A tryptophan on a short strand marks this site on a glucuronosyltransferase from Meloidogyne enterolobii, shown here as what may be a single domain. The binder is a nanobody, and each chain is numbered sequentially. Every structure and binding outcome below is computed rather than measured.

Target: MIEHFSVDPNTKFFISHCGQNSLTEAIYAGVPLICIPNMVDQFLNASLVEHLGIGIYVSLVWRDNENKAHRNPNFEVEFINAVAEMFKEGNRYQQAITELRDKILSNYNNGFTAKNVFLQTIKSVVGV

Starting binder: QVQLQESGGGLVQPGGSLRLSCTASESISSLHSMGWYRQISGKERELVARIRSGNGIIDYSDSVKGRFTITRDNTKNTVYLQMNSLKRGDTAVYYCNAQVIRGGIPTAIWGQGTQVTVSS

Predicted complex (target, then binder):
């Protein structure tokens, strides 16, 4: 589920927990993400989003060396800086997500895509 | 486990400069971030500066912007904090920090700390 701020068609980025559906929707929309995950798969997706260069991971939590979770005391600073980064001229997030979308769409034309295989699997499970 | 070794602390007069170094025991390109926190006596540990490995985003606290500069050298697995125009309020233990991603979650790793004292 994508969690949107009320932004017009010139949307620069989405802010999301970055669940699988929200990630898929953002990629097809060609809109970069700020990911603020809350659940296990969302944490993995947020790490992937930042690794792919299509968004920025801003974590509410850290773990210490004993694997105990703590509130990230720097969340607000990190969030503000992530927003500022998305508005910088020449940032690479928009280009990166557009390139990813184009590659995925090209793979549809060739009959192969990781997203397509994933989506087909979900459709078959729910009987569509 | 990644180990972090800080160096470069010491005593300096107000207006002076110091450079802190932090060397990781493993490649810093595999870490999520590296940087510096400080603990001013009687206060909680606070962010000073951090650089993310993948995208290079640098976070500075407002109290050090324009005076401190964080840089990295991937070939030496080292991050540097250049501290200029030091003030008495910068007196603190400075801790190197790294974050590694474990199960998608940033996990903090700390150095032992190095004392910086700014006094006349």
């Amino acid at each position: 589920m994508i969690e949107h701020f009320s932004v017009d068609p010139n949307t620069k980025f989405f802010i999301s927990h970055c669940g699988q559906n929200s990630l898929t929707e953002a990629i097809y929309a060609g809109v970069p993400l700020i990911c603020i995950p809350n659940m296990v798969d969302q944490f993995l997706n947020a790490s992937l989003v930042e690794h792919l260069g299509i968004g920025i991971y801003v974590s509410l939590v850290w773990r210490d060396n004993e694997n105990k979770a703590h509130r990230n005391p720097n969340f607000e600073v990190e969030f503000i800086n992530a927003v500022a980064e998305m508005f910088k001229e020449g940032n690479r997030y928009q280009q990166a997500i557009t390139e990813l979308r184009d590659k995925i769409l090209s793979n549809y034309n060739n009959g192969f895509t990781a997203k397509n295989v994933f989506l087909q699997t979900i459709k078959s499970v729910v009987g569509v | 486990q990644v180990q972090l070794q800080e160096s470069g602390g010491g005593l300096v007069q107000p207006g002076g400069s110091l450079r802190l170094s932090c060397t990781a025991s493993e490649s810093i390109s595999s870490l999520h971030s590296m940087g510096w926190y400080r603990q001013i006596s009687g206060k909680e540990r606070e962010l000073v500066a951090r650089i993310r490995s993948g995208n290079g985003i640098i976070d500075y606290s407002d109290s050090v912007k324009g005076r401190f500069t964080i840089t990295r050298d991937n070939t030496k697995n080292t991050v540097y904090l250049q501290m200029n125009s030091l003030k008495r309020g910068d007196t603190a233990v400075y801790y190197c920090n790294a974050q590694v991603i474990r199960g998608g979650i940033p996990t903090a790793i700390w150095g032992q700390g190095t004392q910086v004292t700014v006094s006349s």

That tryptophan, the target's Trp62, meets the binder's framework and CDR3 loop. The starting binder is the first running best.

## Step 1: T107I

The binder's Thr107, in CDR3, rests against the target's Arg63. Would T107I be predicted to bind less well than the running best?

Result: Yes, less well. No reliable pose emerges, so any reason is tentative, but threonine's hydroxyl may suit this polar neighbour better than pure hydrocarbon.

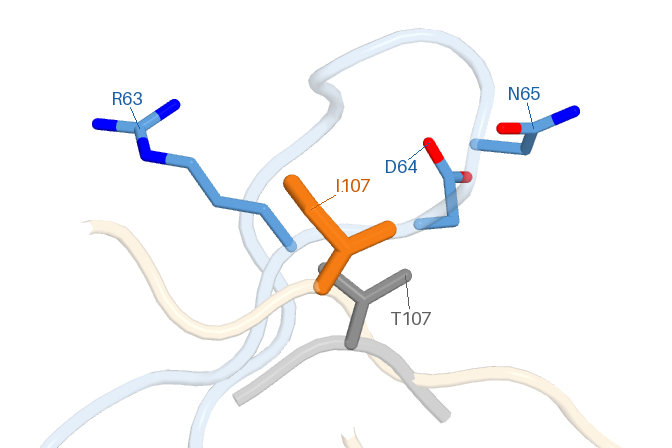
T107I beside the target's Arg63, Asp64 and Asn65, with the old side chain gray, the new one orange and target residues blue. These views use one predicted model apiece and draw its polar contacts as dashes; a bond that most other predictions lack is treated as absent in the text.

## Step 2: G104I

The binder's Gly104, in CDR3, hydrogen-bonds through its backbone to the target's Tyr57. Does G104I make a better predicted binder?

Result: No, a far poorer one, with no trustworthy placement. A branched side chain may crowd the site or forbid a bend that glycine allows.

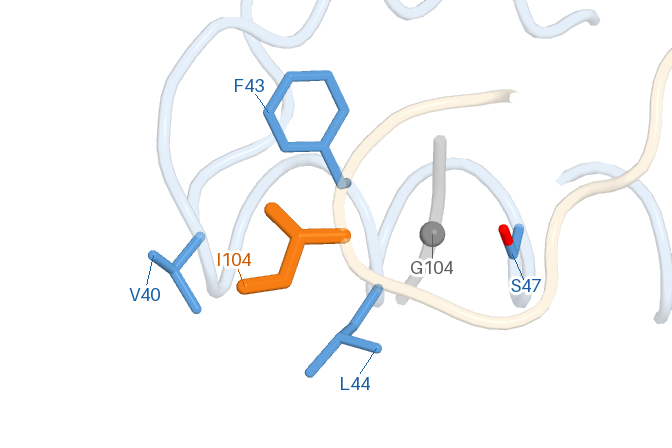
G104I with the target's Val40, Phe43, Leu44 and Ser47.

## Step 3: R50V+N55K

In the binder's CDR2, Arg50 forms a salt bridge with the target's Glu78, while Asn55 grazes the target's Glu50 and Tyr93. Is it true that R50V+N55K leaves predicted binding unaffected?

Result: No, it drops sharply, and the pose is uncertain. Valine cannot form the salt bridge, but either substitution could be responsible.

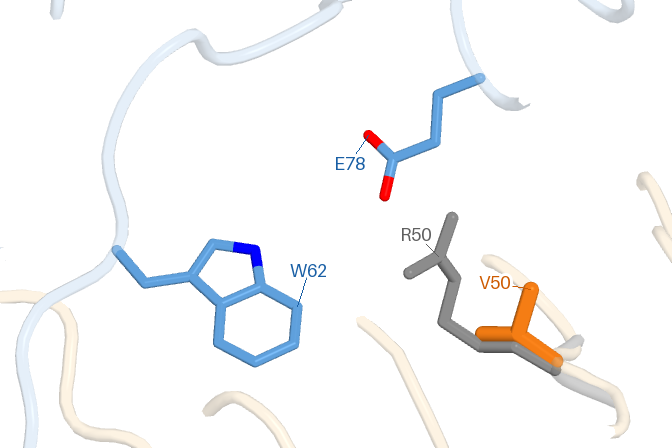
R50V, laid onto the earlier design's pose, with the target's Trp62 and Glu78.

## Step 4: I105R+A108L

In the binder's CDR3, Ile105 lies against the target's Phe43 and Arg63. The binder's Ala108 touches the target's Trp62 and pairs backbones with Arg63. Would I105R+A108L be expected to weaken binding?

Result: Yes, greatly, leaving no dependable pose. The new arginine may repel the target's Arg63, or leucine may crowd the backbone pairing.

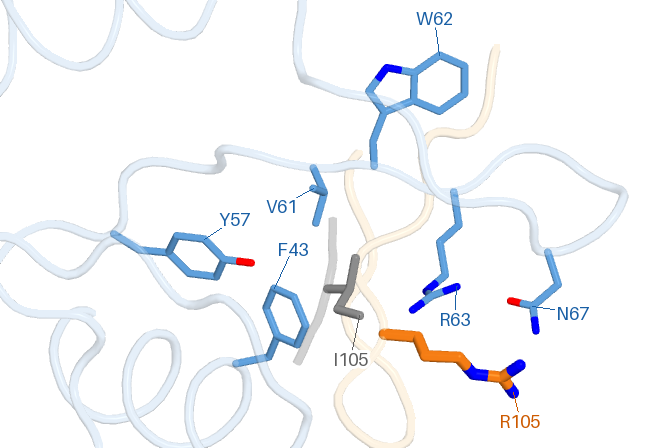
I105R with the target's Phe43, Tyr57, Val61, Trp62, Arg63 and Asn67.

## Step 5: R102T+P106N

The binder's Arg102, in CDR3, only brushes the target's Arg63. Its Pro106 sits on the target's Tyr57 and Ser59 and shares a backbone hydrogen bond with Arg63. Is R102T+P106N the better binder in the model?

Result: No, it is much poorer and cannot be placed reliably. Losing proline's stiffness may loosen the loop, though neither substitution is tested alone.

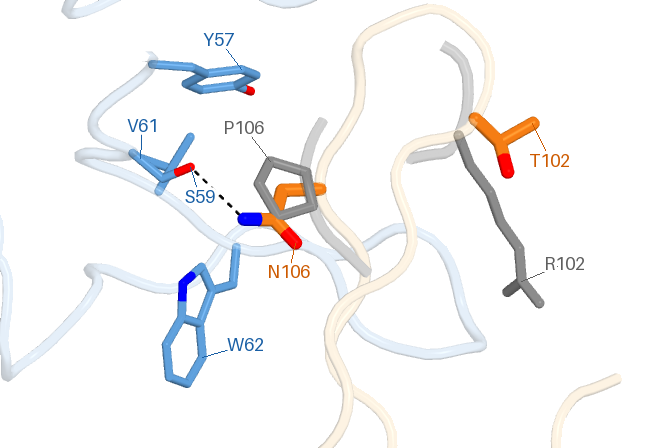
R102T+P106N with the target's Tyr57, Ser59, Val61 and Trp62.

## Step 6: I57Q+I105A

The binder's Ile57, in CDR2, contacts the target's Ile56 and Glu85, while its Ile105 covers the target's Phe43 and Arg63. Does computed binding stay the same with I57Q+I105A?

Result: No, it falls steeply, with no credible pose. Removing two large nonpolar side chains probably costs packing, in unknown shares.

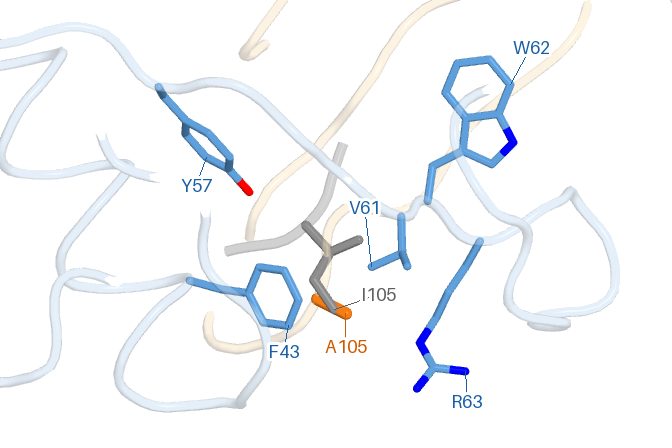
I105A with the target's Phe43, Tyr57, Val61, Trp62 and Arg63.

## Step 7: G104N

The binder's Gly104 reaches the target's Tyr57 by backbone alone. Would G104N be predicted to bind less well?

Result: Yes, far less well, and its placement is doubtful. Polar asparagine fares poorly just as isoleucine does, suggesting a limit on space or loop shape.

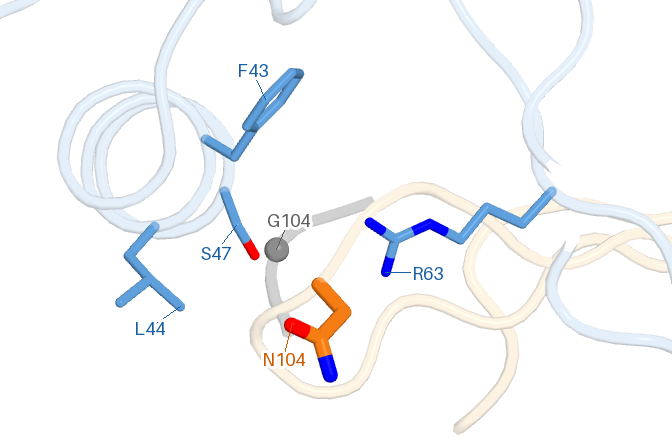
G104N, laid onto the earlier design's pose, with the target's Phe43, Leu44, Ser47 and Arg63.

## Step 8: H32Y

The binder's His32, in CDR1, makes only glancing contact with the target's Glu50. Is H32Y a better predicted binder than the running best?

Result: Yes, it is better and becomes the running best. Tyrosine packs against the target's Glu50 and Tyr57 and hydrogen-bonds to the Tyr57 backbone, while the binder's Arg52 gains a salt bridge to the target's Glu78. The longer, hydroxyl-tipped ring probably spans a gap that histidine leaves open.

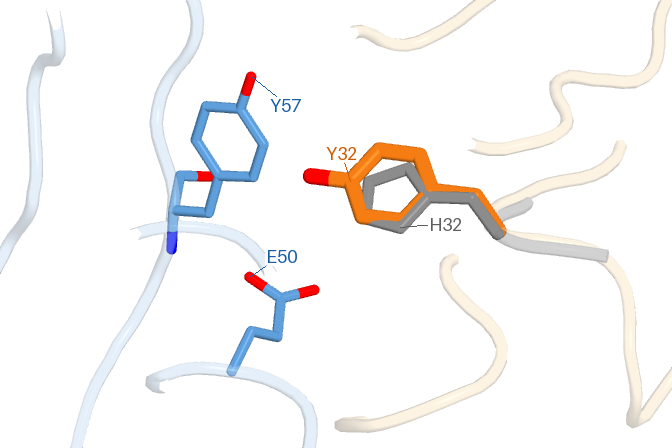
H32Y with the target's Glu50 and Tyr57.

## Step 9: S53G

The binder's Ser53, in CDR2, has no lasting contact with the target. Is it true that S53G leaves predicted binding unchanged?

Result: No, it rises, and S53G joins H32Y in the running best. Glycine makes no steady contact either, but the binder's Tyr32 now packs on the target's Ser59 and hydrogen-bonds to its backbone and to Glu78. The binder's Asp59 no longer sits close to that like-charged glutamate, and its Ile105 loses the target's Val61. Glycine may let the loops settle differently.

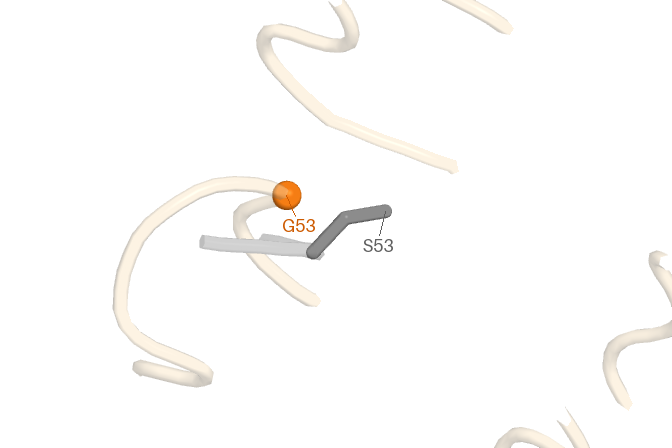
S53G, with no target residue near enough to draw.

## Step 10: R50N+G54R

In CDR2, the binder's Arg50 still bridges to the target's Glu78, and its Gly54 skims the target's Glu50. Would R50N+G54R be expected to bind less well?

Result: No, it binds better in the model, and both substitutions are carried forward. The binder's Arg54 lies along the target's Glu50 and His51 and hydrogen-bonds to the His51 backbone, plausibly suiting this acidic spot. The binder's Asn50 hardly reaches the target's Glu78, its Asp59 nears that glutamate again, and its Ile101 leaves the target's Tyr57. The old salt bridge is dispensable here, but neither substitution can take sole credit.

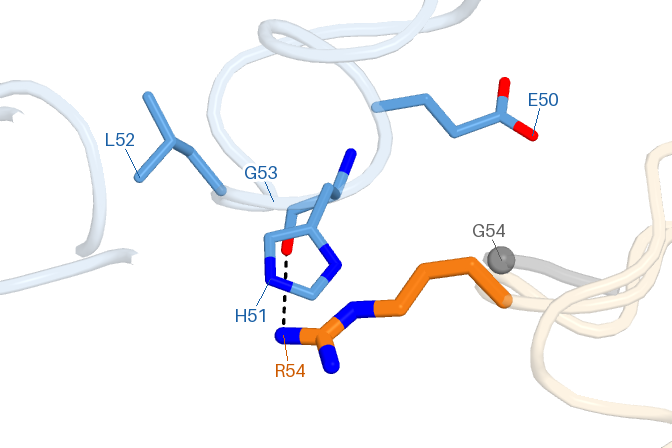
G54R with the target's Glu50, His51, Leu52 and Gly53.

## Step 11: Q99E+P106A

In the binder's CDR3, Gln99 leans on the target's Trp62, while Pro106 touches the target's Ser59 and pairs backbones with Arg63. Does Q99E+P106A improve the predicted binder?

Result: No, it is far poorer. The new glutamate keeps the Trp62 contact and hydrogen-bonds to Ser59, while alanine keeps only the backbone bond. The binder's Arg52 shifts from the target's Glu50 and Tyr57 to Glu78, and its Arg54 loses the bond to the target's His51. Added charge or a looser loop may unsettle the interface.

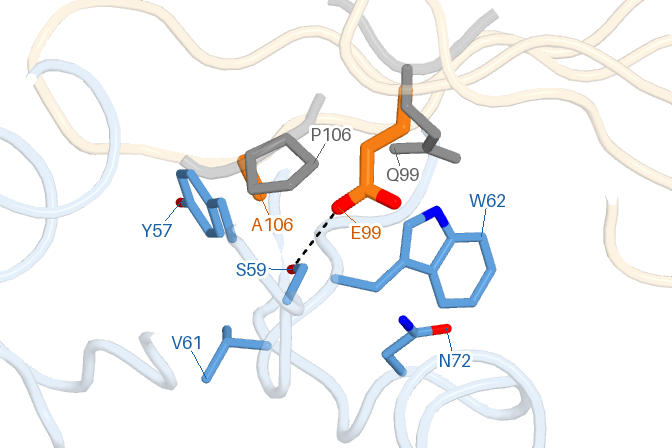
Q99E+P106A with the target's Tyr57, Ser59, Val61, Trp62 and Asn72.

## Step 12: G104M

The binder's Gly104 retains its backbone bond to the target's Tyr57. Is computed binding unaffected by G104M?

Result: No, it drops. Methionine keeps that bond and packs against the target's Val40, Phe43 and Leu44. However, the binder's Arg52 again trades the target's Glu50 and Tyr57 for Glu78, and its Arg54 comes off Glu50. The added bulk seems to displace better contacts elsewhere.

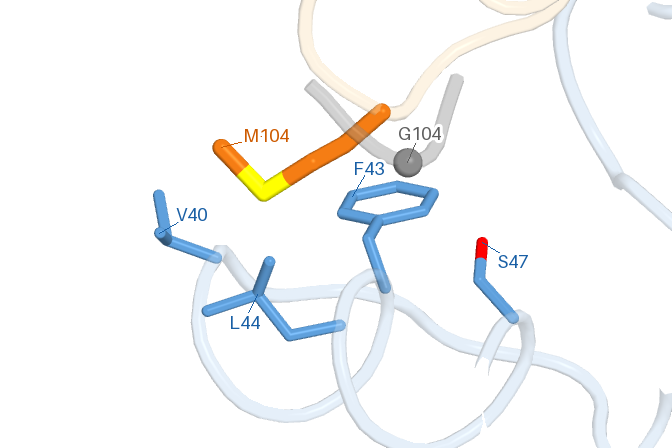
G104M with the target's Val40, Phe43, Leu44 and Ser47.

## Step 13: G104I

The binder's Gly104, bonded to the target's Tyr57, now has different CDR1 and CDR2 loops nearby than in step 2. Would G104I be predicted to weaken this running best?

Result: Yes, greatly. Isoleucine makes the same contacts as methionine, the binder's Arg52 shifts likewise, and its Arg54 loses the bond to the target's His51. Branching near the backbone may be harder to accommodate than methionine's flexible chain.

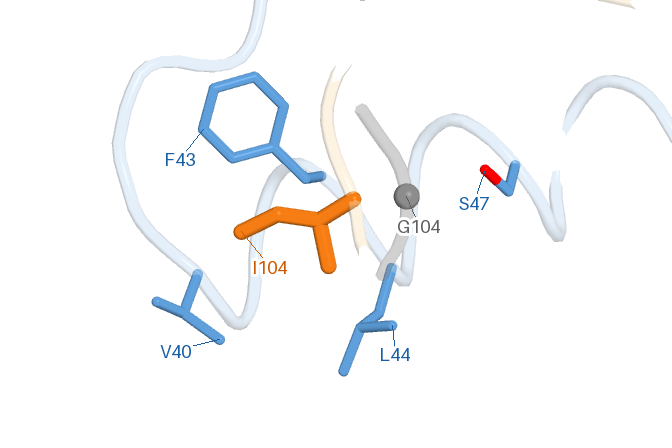
G104I with the target's Val40, Phe43, Leu44 and Ser47.

## Step 14: R52Q+I57S

In CDR2, the binder's Arg52 forms a salt bridge with the target's Glu50 and hydrogen-bonds to the Tyr57 backbone. Its Ile57 rests on the target's Ile56 and Glu85. Is R52Q+I57S the better predicted binder?

Result: No, it is much poorer, without a convincing pose. Lost charge, lost packing or both could explain this.

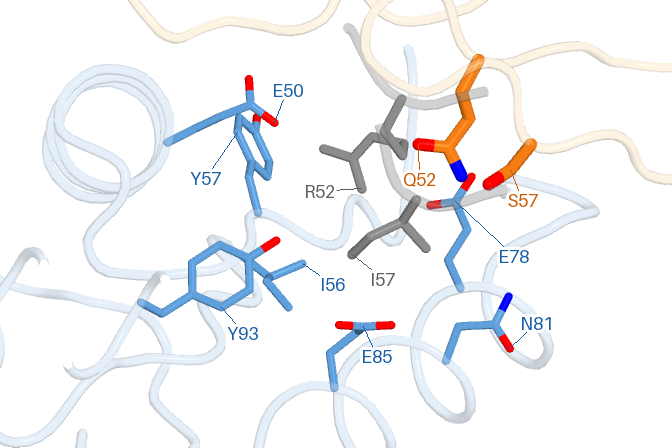
R52Q+I57S with the target's Glu50, Ile56, Tyr57, Glu78, Asn81, Glu85 and Tyr93.

## Step 15: Y32I+G104M

The binder's Tyr32 packs against the target's Tyr57, Ser59 and Glu78, hydrogen-bonding to the last two. Its Gly104 bonds to the target's Tyr57. Would Y32I+G104M leave predicted binding intact?

Result: No, it falls sharply, and no pose is reliable. G104M alone costs less, so losing tyrosine's ring and hydroxyl probably adds to the damage.

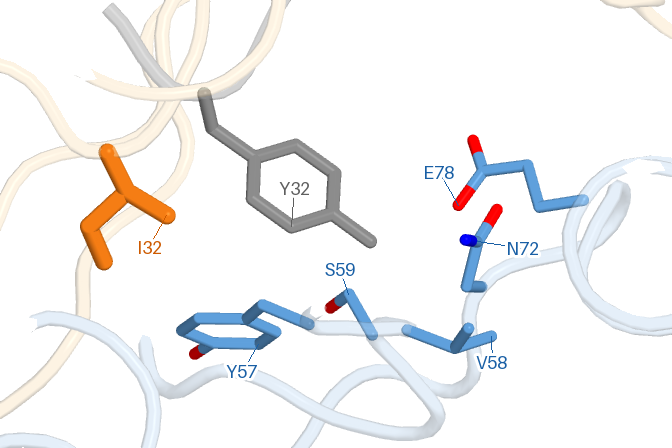
Y32I with the target's Tyr57, Val58, Ser59, Asn72 and Glu78.

## What this target wants

The best design, from step 10, carries H32Y+R50N+S53G+G54R. It has a confidently modelled interface and is predicted to bind far better than the start.

Final binder: QVQLQESGGGLVQPGGSLRLSCTASESISSLYSMGWYRQISGKERELVANIRGRNGIIDYSDSVKGRFTITRDNTKNTVYLQMNSLKRGDTAVYYCNAQVIRGGIPTAIWGQGTQVTVSS

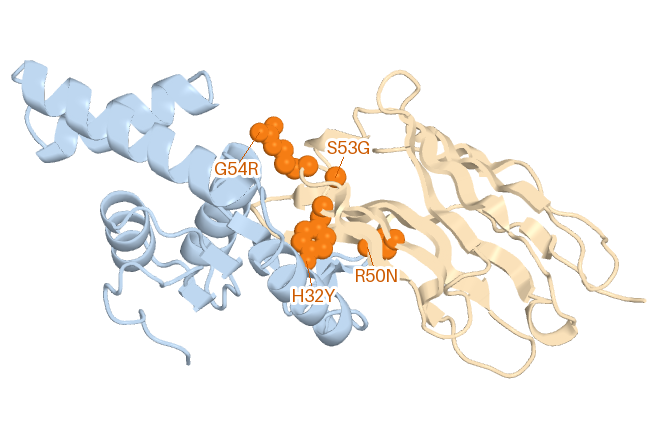
The final complex, with the target pale blue, the binder pale orange and side chains that differ from the start as orange spheres.

In CDR1, the predictions favor tyrosine at binder position 32, supplying packing and hydrogen bonds around the target's Tyr57, Ser59 and Glu78. In CDR2, they favor glycine at 53 and, on evidence from paired substitutions, arginines at 52 and 54 facing the target's Glu50, a nonpolar isoleucine at 57 and asparagine at 50.

They also favor leaving the binder's CDR3 intact, with Gly104 for its backbone bond, Ile105 against the target's Phe43, and Pro106, Thr107 and Ala108 along the target's Arg63. The binder's Gln99 and framework Trp110 cover the target's Trp62. Avoid bulk at binder position 104, isoleucine at 107, and new contacts that pull the binder's arginines away from the target's Glu50 and His51.